Single substitutions in a nanobody directed at a VRR-NUC domain-containing protein

Target, a VRR-NUC domain-containing protein from unclassified Caudoviricetes: MTPEGKVKKFIDKYMAEHFPEAWKYNPPGGAFGKAGVPDKFFLYKGVLIAIEAKAEDGKPTKLQLRNLQQLKEQGAIAAIVKGENLERMDQIRKAVKELLVKRGVETW

Starting nanobody (VHH): DVQLQESGGGSVQAGGSLTLSCTASGLDFSMSIDGWYRQAPGKERELIATIFPDGKIKYKDSVQGRFIITRDNTGDNTKSTVTLQMNRLKPEDTAVYYCNTLDLGKVKITWGQGTRVTVSS

Backbone model:
Amino acid sequence: MTPEGKVKKFIDKYMAEHFPEAWKYNPPGGAFGKAGVPDKFFLYKGVLIAIEAKAEDGKPTKLQLRNLQQLKEQGAIAAIVKGENLERMDQIRKAVKELLVKRGVETW
Amino acid sequence: DVQLQESGGGSVQAGGSLTLSCTASGLDFSMSIDGWYRQAPGKERELIATIFPDGKIKYKDSVQGRFIITRDNTGDNTKSTVTLQMNRLKPEDTAVYYCNTLDLGKVKITWGQGTRVTVSS
Repeated sequence: MTPEGKVKKFIDKYMAEHFPEAWKYNPPGGAFGKAGVPDKFFLYKGVLIAIEAKAEDGKPTKLQLRNLQQLKEQGAIAAIVKGENLERMDQIRKAVKELLVKRGVETW
Repeated sequence: DVQLQESGGGSVQAGGSLTLSCTASGLDFSMSIDGWYRQAPGKERELIATIFPDGKIKYKDSVQGRFIITRDNTGDNTKSTVTLQMNRLKPEDTAVYYCNTLDLGKVKITWGQGTRVTVSS
């Protein structure tokens, strides 16, 4: 398994543990995929979560960064996870919780 | 620019059926995540059904077996129709229903304006 593949499995395990109700979709990569599309999408209680997985020494492309920023501007939680970084995943989980609280307040 | 047009809402007696439609233009149908949400008075907007680019479908438990999401492939890659067939409707299904699409190619999230569904007992 590649280093990036290990990070993808780590993300899946974390999300299954902390967001078991989330609906997930992994866009196809390589020749069958669109360039710069994040590796993983999760839908949790209407929150869109987009995650680009990178090996510890990996760098996102300009297009990956642009797409993540565009998703953020449209209200998604969009993030890069480098390595099997538990603290980073905890930050993502906190951001999801905060967004859910904010959306509840905004519907008042 | 991408636009979503919802239709098919209205009033129906409990036990009845309605079909909602959401027509989008400017999307790549092979690379979209399409969904239906609803918001009942005084409640949070909730995700009730999603169809993914690979055709996999997920439903919220409260509508599983009663609601059917479909995506119509018209052969024209500039338009898509996503349909929600709602059967055996209950008063608790009363809500404003919104369609939502994520075009993965353009990285564009679009919401419809909503269509009201009222189910009377």

Residues are numbered sequentially along each chain, without an antibody numbering scheme. The site combines a largely hydrophobic strand surface of the target (W23, Y25, F41, L43 and L48) with a neighbouring helix (N67, Q70, L71 and Q74). The starting binder meets W23, Y25 and L43 through CDR2 and framework residue L47, while CDR3 reaches F41, L48 and the helix. In CDR1, binder D28 forms a salt bridge with target K34.

All structures and binding outcomes here are computational predictions, and none has been measured. Each trial makes one substitution in the parent sequence, meaning the best design up to that point.

Trial 1. The likely effect of I109H, in CDR3, is that binding gets much weaker. Binder I109 rests against target Q74 and hydrogen bonds to it through the backbone, whereas the variant has no reliable docked arrangement. A polar imidazole may be a poor replacement for the branched hydrocarbon at this edge of the helix. The parent sequence is unchanged.

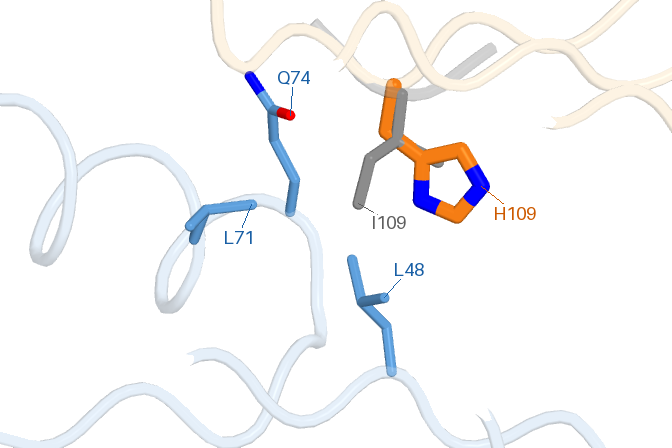
I109H near target L48, L71 and Q74, with the old side chain in gray, the new one in orange and target residues in blue. Here and below, any dashes link polar atoms that lie close in one sampled model; the text counts only contacts that most of the models share.

Trial 2. For binding to the target, V107M in CDR3 is predicted to be beneficial. Methionine keeps valine's contacts with target N67 and L71 and its backbone hydrogen bond to Q74, and adds V37, P38 and Q70. Its long, flexible side chain plausibly bridges the helix and the adjacent target loop. Binder residues 106 and 107 also gain backbone hydrogen bonds to target Q70, while binder I33 and I109 now meet target Y25 and L48, respectively. V107M enters the parent sequence.

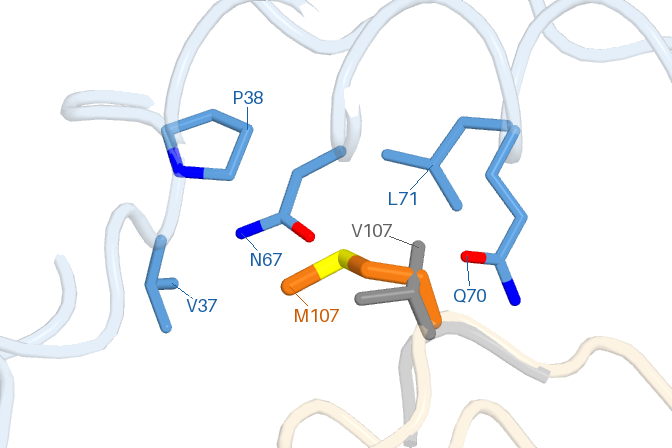
V107M with target V37, P38, N67, Q70 and L71.

Trial 3. With K58W applied in CDR2, binding is presumably greatly reduced. Both side chains lie against target W23, but the binder shifts in the variant. Its F52 gains contact with W23, while its Y37, L102 and K106 lose their interactions with target G46, L48 and Q70, respectively. The rigid indole may fit only by displacing the rest of the interface. K58 is retained.

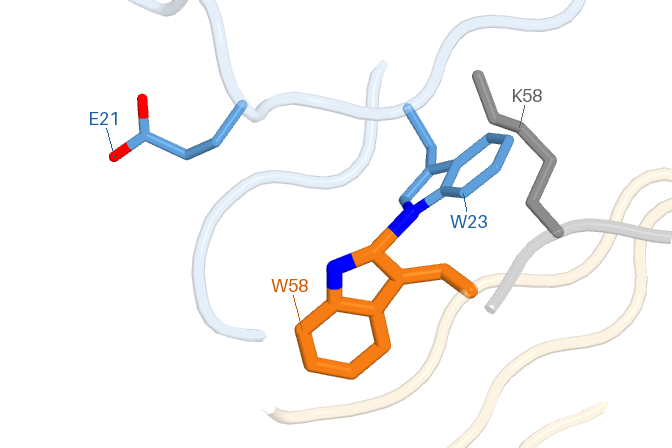
K58W beside target E21 and W23.

Trial 4. Introduced into CDR2, T50R gives a predicted affinity that is severely compromised. Arginine keeps threonine's contact with target W23 and also reaches L43, but binder Y37 leaves target G46 and the hydrogen bond from binder K106 to target Q70 disappears. A long, charged side chain probably suits this hydrophobic surface poorly, even though it touches more of it. T50 stays.

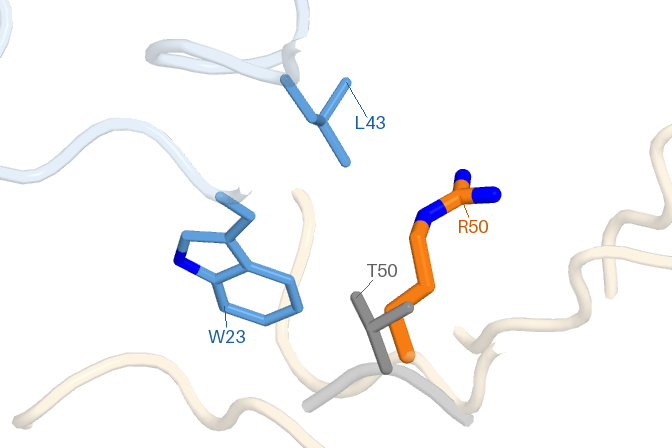
T50R against target W23 and L43.

Trial 5. The likely effect of I33T, in CDR1, is a large loss of binding. Isoleucine sits against target Y25, and with threonine the complex can no longer be modelled with confidence. Threonine is also branched but is smaller and polar, which suggests that the position needs hydrophobic bulk. The substitution is not kept.

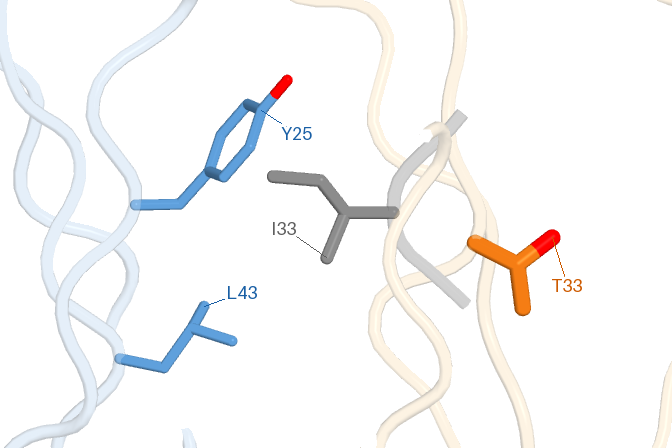
I33T laid onto the parent's pose, with target Y25 and L43.

Trial 6. M107E, in CDR3, is predicted to be very harmful to binding. Methionine contacts target V37, P38, N67, Q70 and L71, whereas the glutamate variant finds no convincing placement. The two side chains are of similar length, so the probable cost is burying a negative charge among uncharged neighbours. M107 is retained.

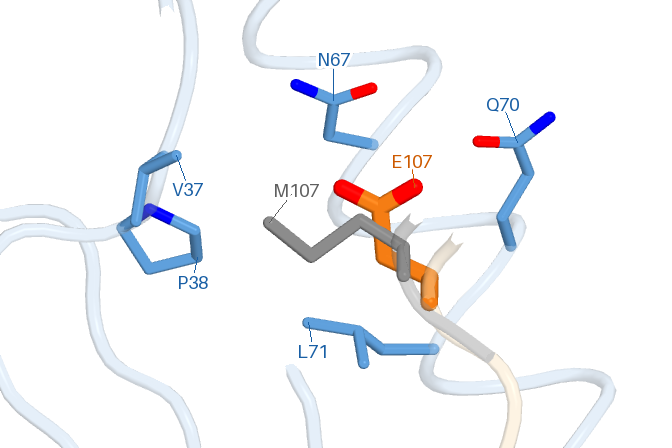
M107E with target V37, P38, N67, Q70 and L71.

Trial 7. With P53A applied in CDR2, binding is expected to fall sharply. Proline lies against target Y25, and the alanine variant yields no dependable bound structure. Proline rings pack well on aromatic side chains and restrict the backbone, so alanine may remove both a contact and a constraint on loop shape. P53 stays.

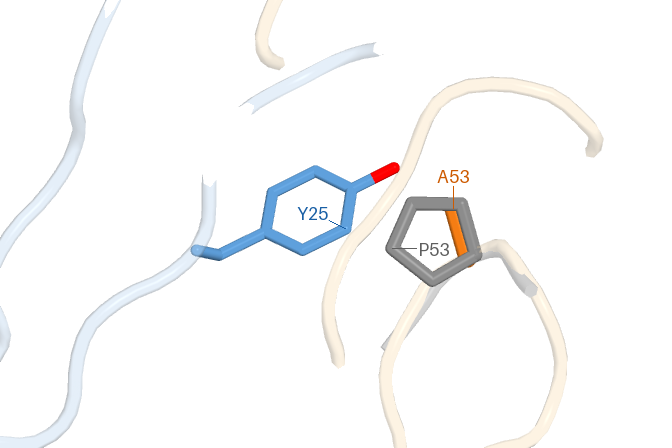
P53A superimposed on the parent's pose, next to target Y25.

Trial 8. Introduced into CDR3, K108Y gives a lower predicted affinity. Lysine and tyrosine each only graze target Q74, and the variant even gains a contact between binder E44 and target V105. The contacts therefore do not explain the loss. The parent sequence keeps K108.

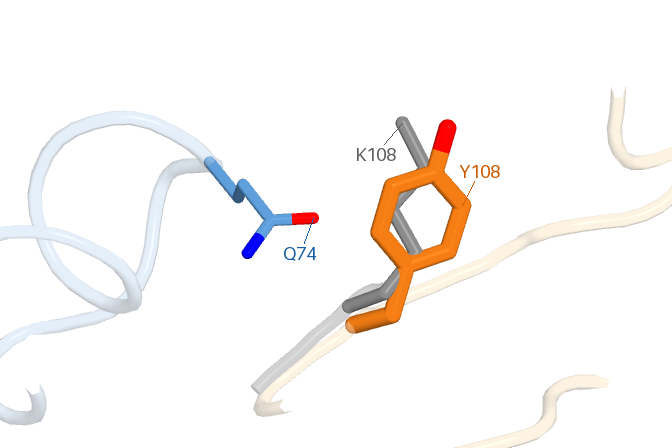
K108Y near target Q74.

Trial 9. The likely effect of D28I, in CDR1, is that binding gets neither stronger nor weaker. The starting design's salt bridge to target K34 is not a stable feature of the current parent, and neither aspartate nor isoleucine contacts the target consistently. This may be why losing the charge matters little. The substitution is not carried forward.

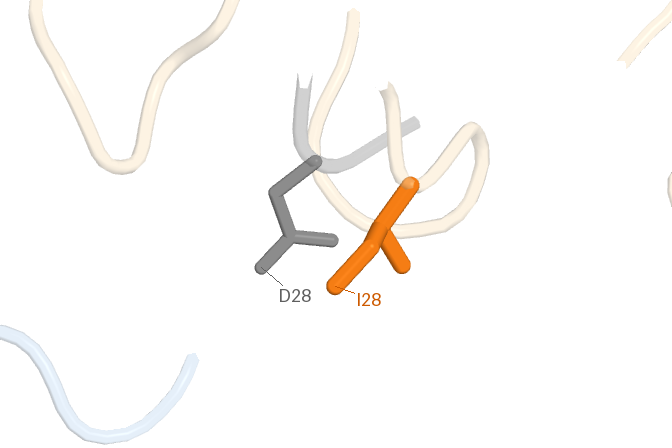
D28I, with no target residue close enough to be drawn.

Trial 10. For binding, L102F in CDR3 is predicted to be inconsequential. Phenylalanine preserves leucine's contacts with target F41 and L48 and adds L71, while binder E44 and L104 pick up target K45 and P27, respectively. This hydrophobic patch seems to accept either side chain without rewarding the larger one. L102 stays.

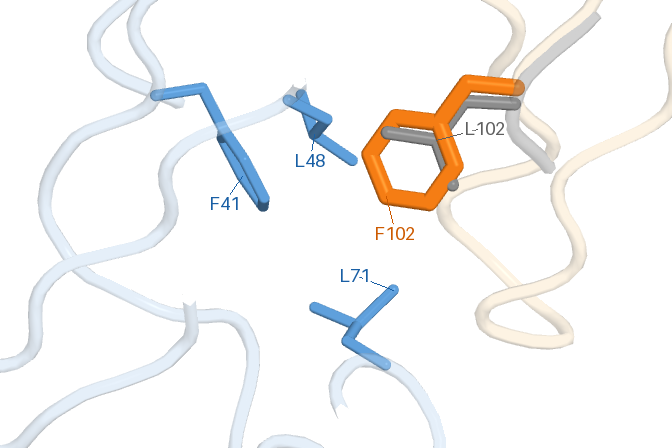
L102F with target F41, L48 and L71.

Trial 11. With Y59F applied in CDR2, binding is presumably maintained. Both rings make only marginal contact with target W23, so the tyrosine hydroxyl appears to contribute little to the interface. The parent sequence is unchanged.

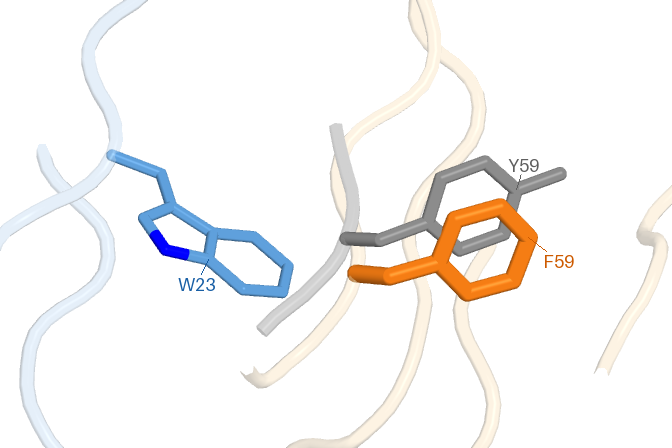
Y59F near target W23.

Trial 12. Introduced into CDR2, P53Y gives a much poorer predicted affinity. The binder moves, and tyrosine meets target L65 instead of proline's partner, Y25. Binder L102 loses target L48, and binder M107 loses its hydrogen bond to target Q70. Since both alanine and tyrosine fare badly, proline's particular shape or backbone constraint probably matters more than size. P53 is retained.

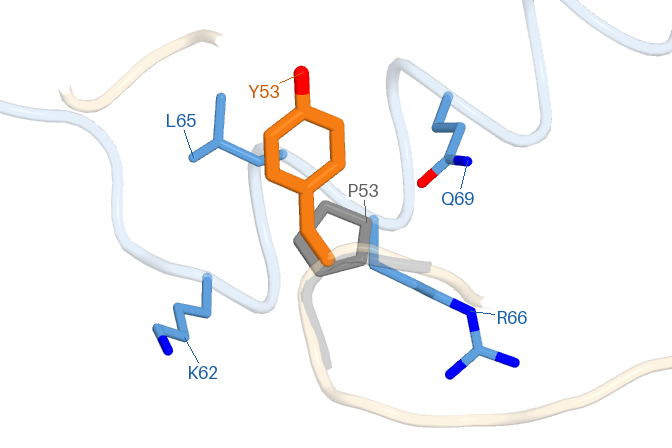
P53Y, with the earlier binder laid onto the new pose, near target K62, L65, R66 and Q69.

Trial 13. The likely effect of D54K, in CDR2, is little change in binding. Aspartate brushes target Y25 in this parent, and lysine brushes target P28. Tolerance of a charge reversal suggests a peripheral, solvent-exposed position. D54 stays.

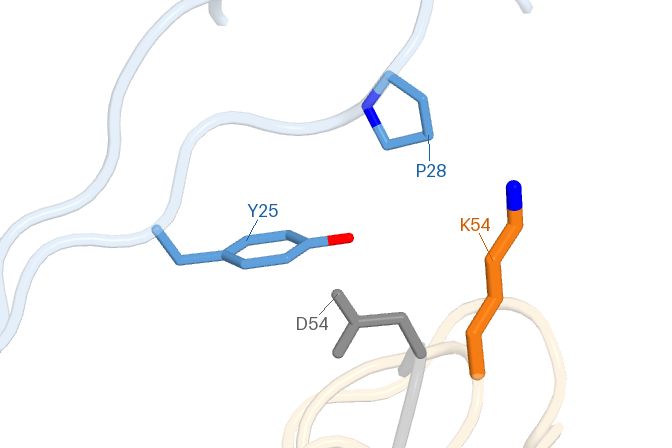
D54K near target Y25 and P28.

Trial 14. G105R, in CDR3, is predicted to benefit binding. Neither glycine nor arginine has a persistent target contact. Elsewhere, binder framework residue E44 gains target R103 and V105, while binder I33 and I109 lose target Y25 and L48, respectively, and binder M107 loses its hydrogen bond to target Q70. This exchange does not clearly explain the gain, which may be indirect, through the conformation of CDR3. G105R joins V107M in the parent sequence.

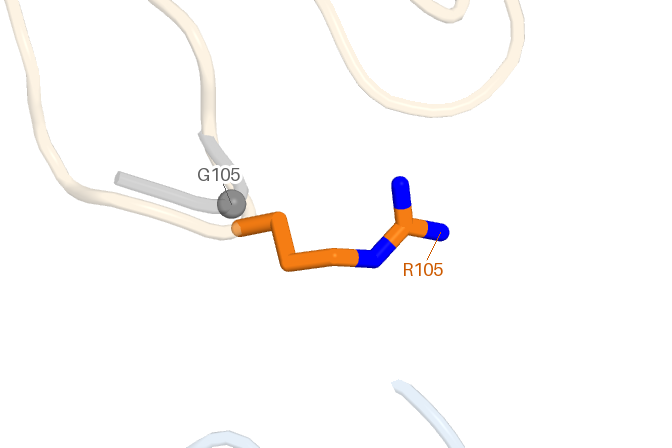
G105R, with no target residue near enough to be shown.

Trial 15. With M107S applied in CDR3, binding is expected to hold at about the same level. Serine gives up target V37, P38 and Q70 but keeps N67, L71 and the backbone hydrogen bond to Q74. It adds a hydrogen bond to N67, and binder L104 takes up contact with target V37. These interactions may offset the lost packing, so at least alongside G105R a large side chain is not required. M107 is retained.

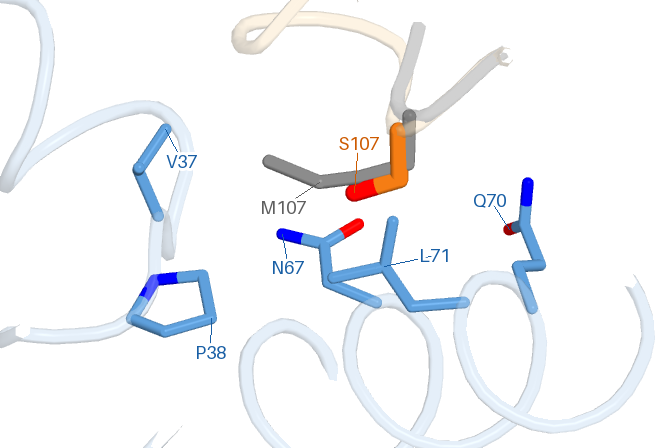
M107S with target V37, P38, N67, Q70 and L71.

Trial 16. Introduced into CDR2, K58L gives a reduced predicted affinity. Leucine still contacts target W23, and binder L104 and I109 gain target V37 and L71, respectively. However, binder E44 loses target R103 and V105, and binder T50 loses target L43. Taken with K58W, this suggests that lysine's flexible chain and positive charge suit the W23 ring better than a hydrophobic replacement does. K58 stays.

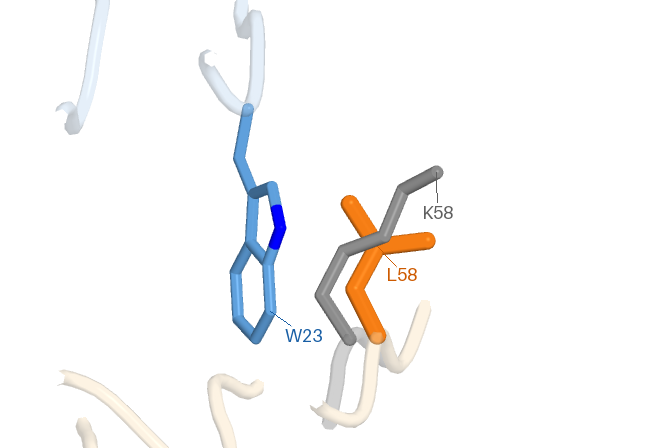
K58L against target W23.

Trial 17. The likely effect of K106D, in CDR3, is that binding stays about the same. Both residues hydrogen bond to target Q70 through the backbone, which probably explains the indifference to charge. New contacts of binder L47 with target G46 and binder L102 with target L71 bring no evident advantage. The substitution is not adopted.

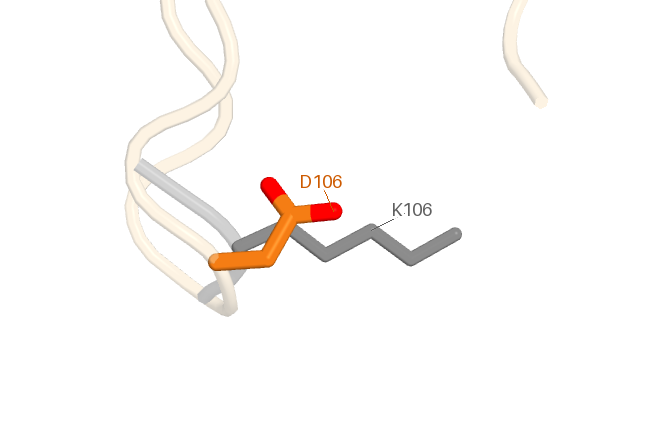
K106D, with no target residue drawn because none is close enough.

The best design carries V107M and G105R. Its interface is modelled with confidence, and it is predicted to bind much better than the starting nanobody.

Final sequence: DVQLQESGGGSVQAGGSLTLSCTASGLDFSMSIDGWYRQAPGKERELIATIFPDGKIKYKDSVQGRFIITRDNTGDNTKSTVTLQMNRLKPEDTAVYYCNTLDLRKMKITWGQGTRVTVSS

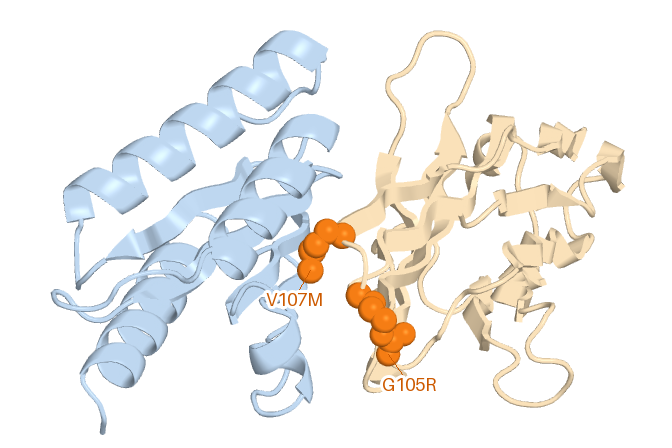
The final complex, with the target in pale blue, the binder in pale orange and the side chains that differ from the start as orange spheres.

The predictions favor a binder that covers both the target's hydrophobic strands and its neighbouring helix. Around target W23, Y25, F41 and L43, they favor a compact threonine at binder position 50, proline at 53, lysine at 58 and hydrophobic isoleucine at 33, with either leucine or phenylalanine at 102. Binder L47, F52 and L104 also line this surface but are untested.

Along the helix, binder residues 106, 107 and 109 make backbone hydrogen bonds to target Q70 and Q74. Position 107 suits an uncharged side chain, with methionine preferred to valine and serine comparable to methionine in the presence of R105. Isoleucine is favored at 109, lysine at 108, and arginine over glycine at 105, although R105 has no stable target contact.

The predictions argue against charge at binder positions 50 and 107, polar replacements at 33 and 109, replacing P53, and hydrophobic substitutes for K58. Positions 28, 54, 59 and 106 tolerate the changes tried, and additional contacts alone do not reliably signal stronger predicted binding.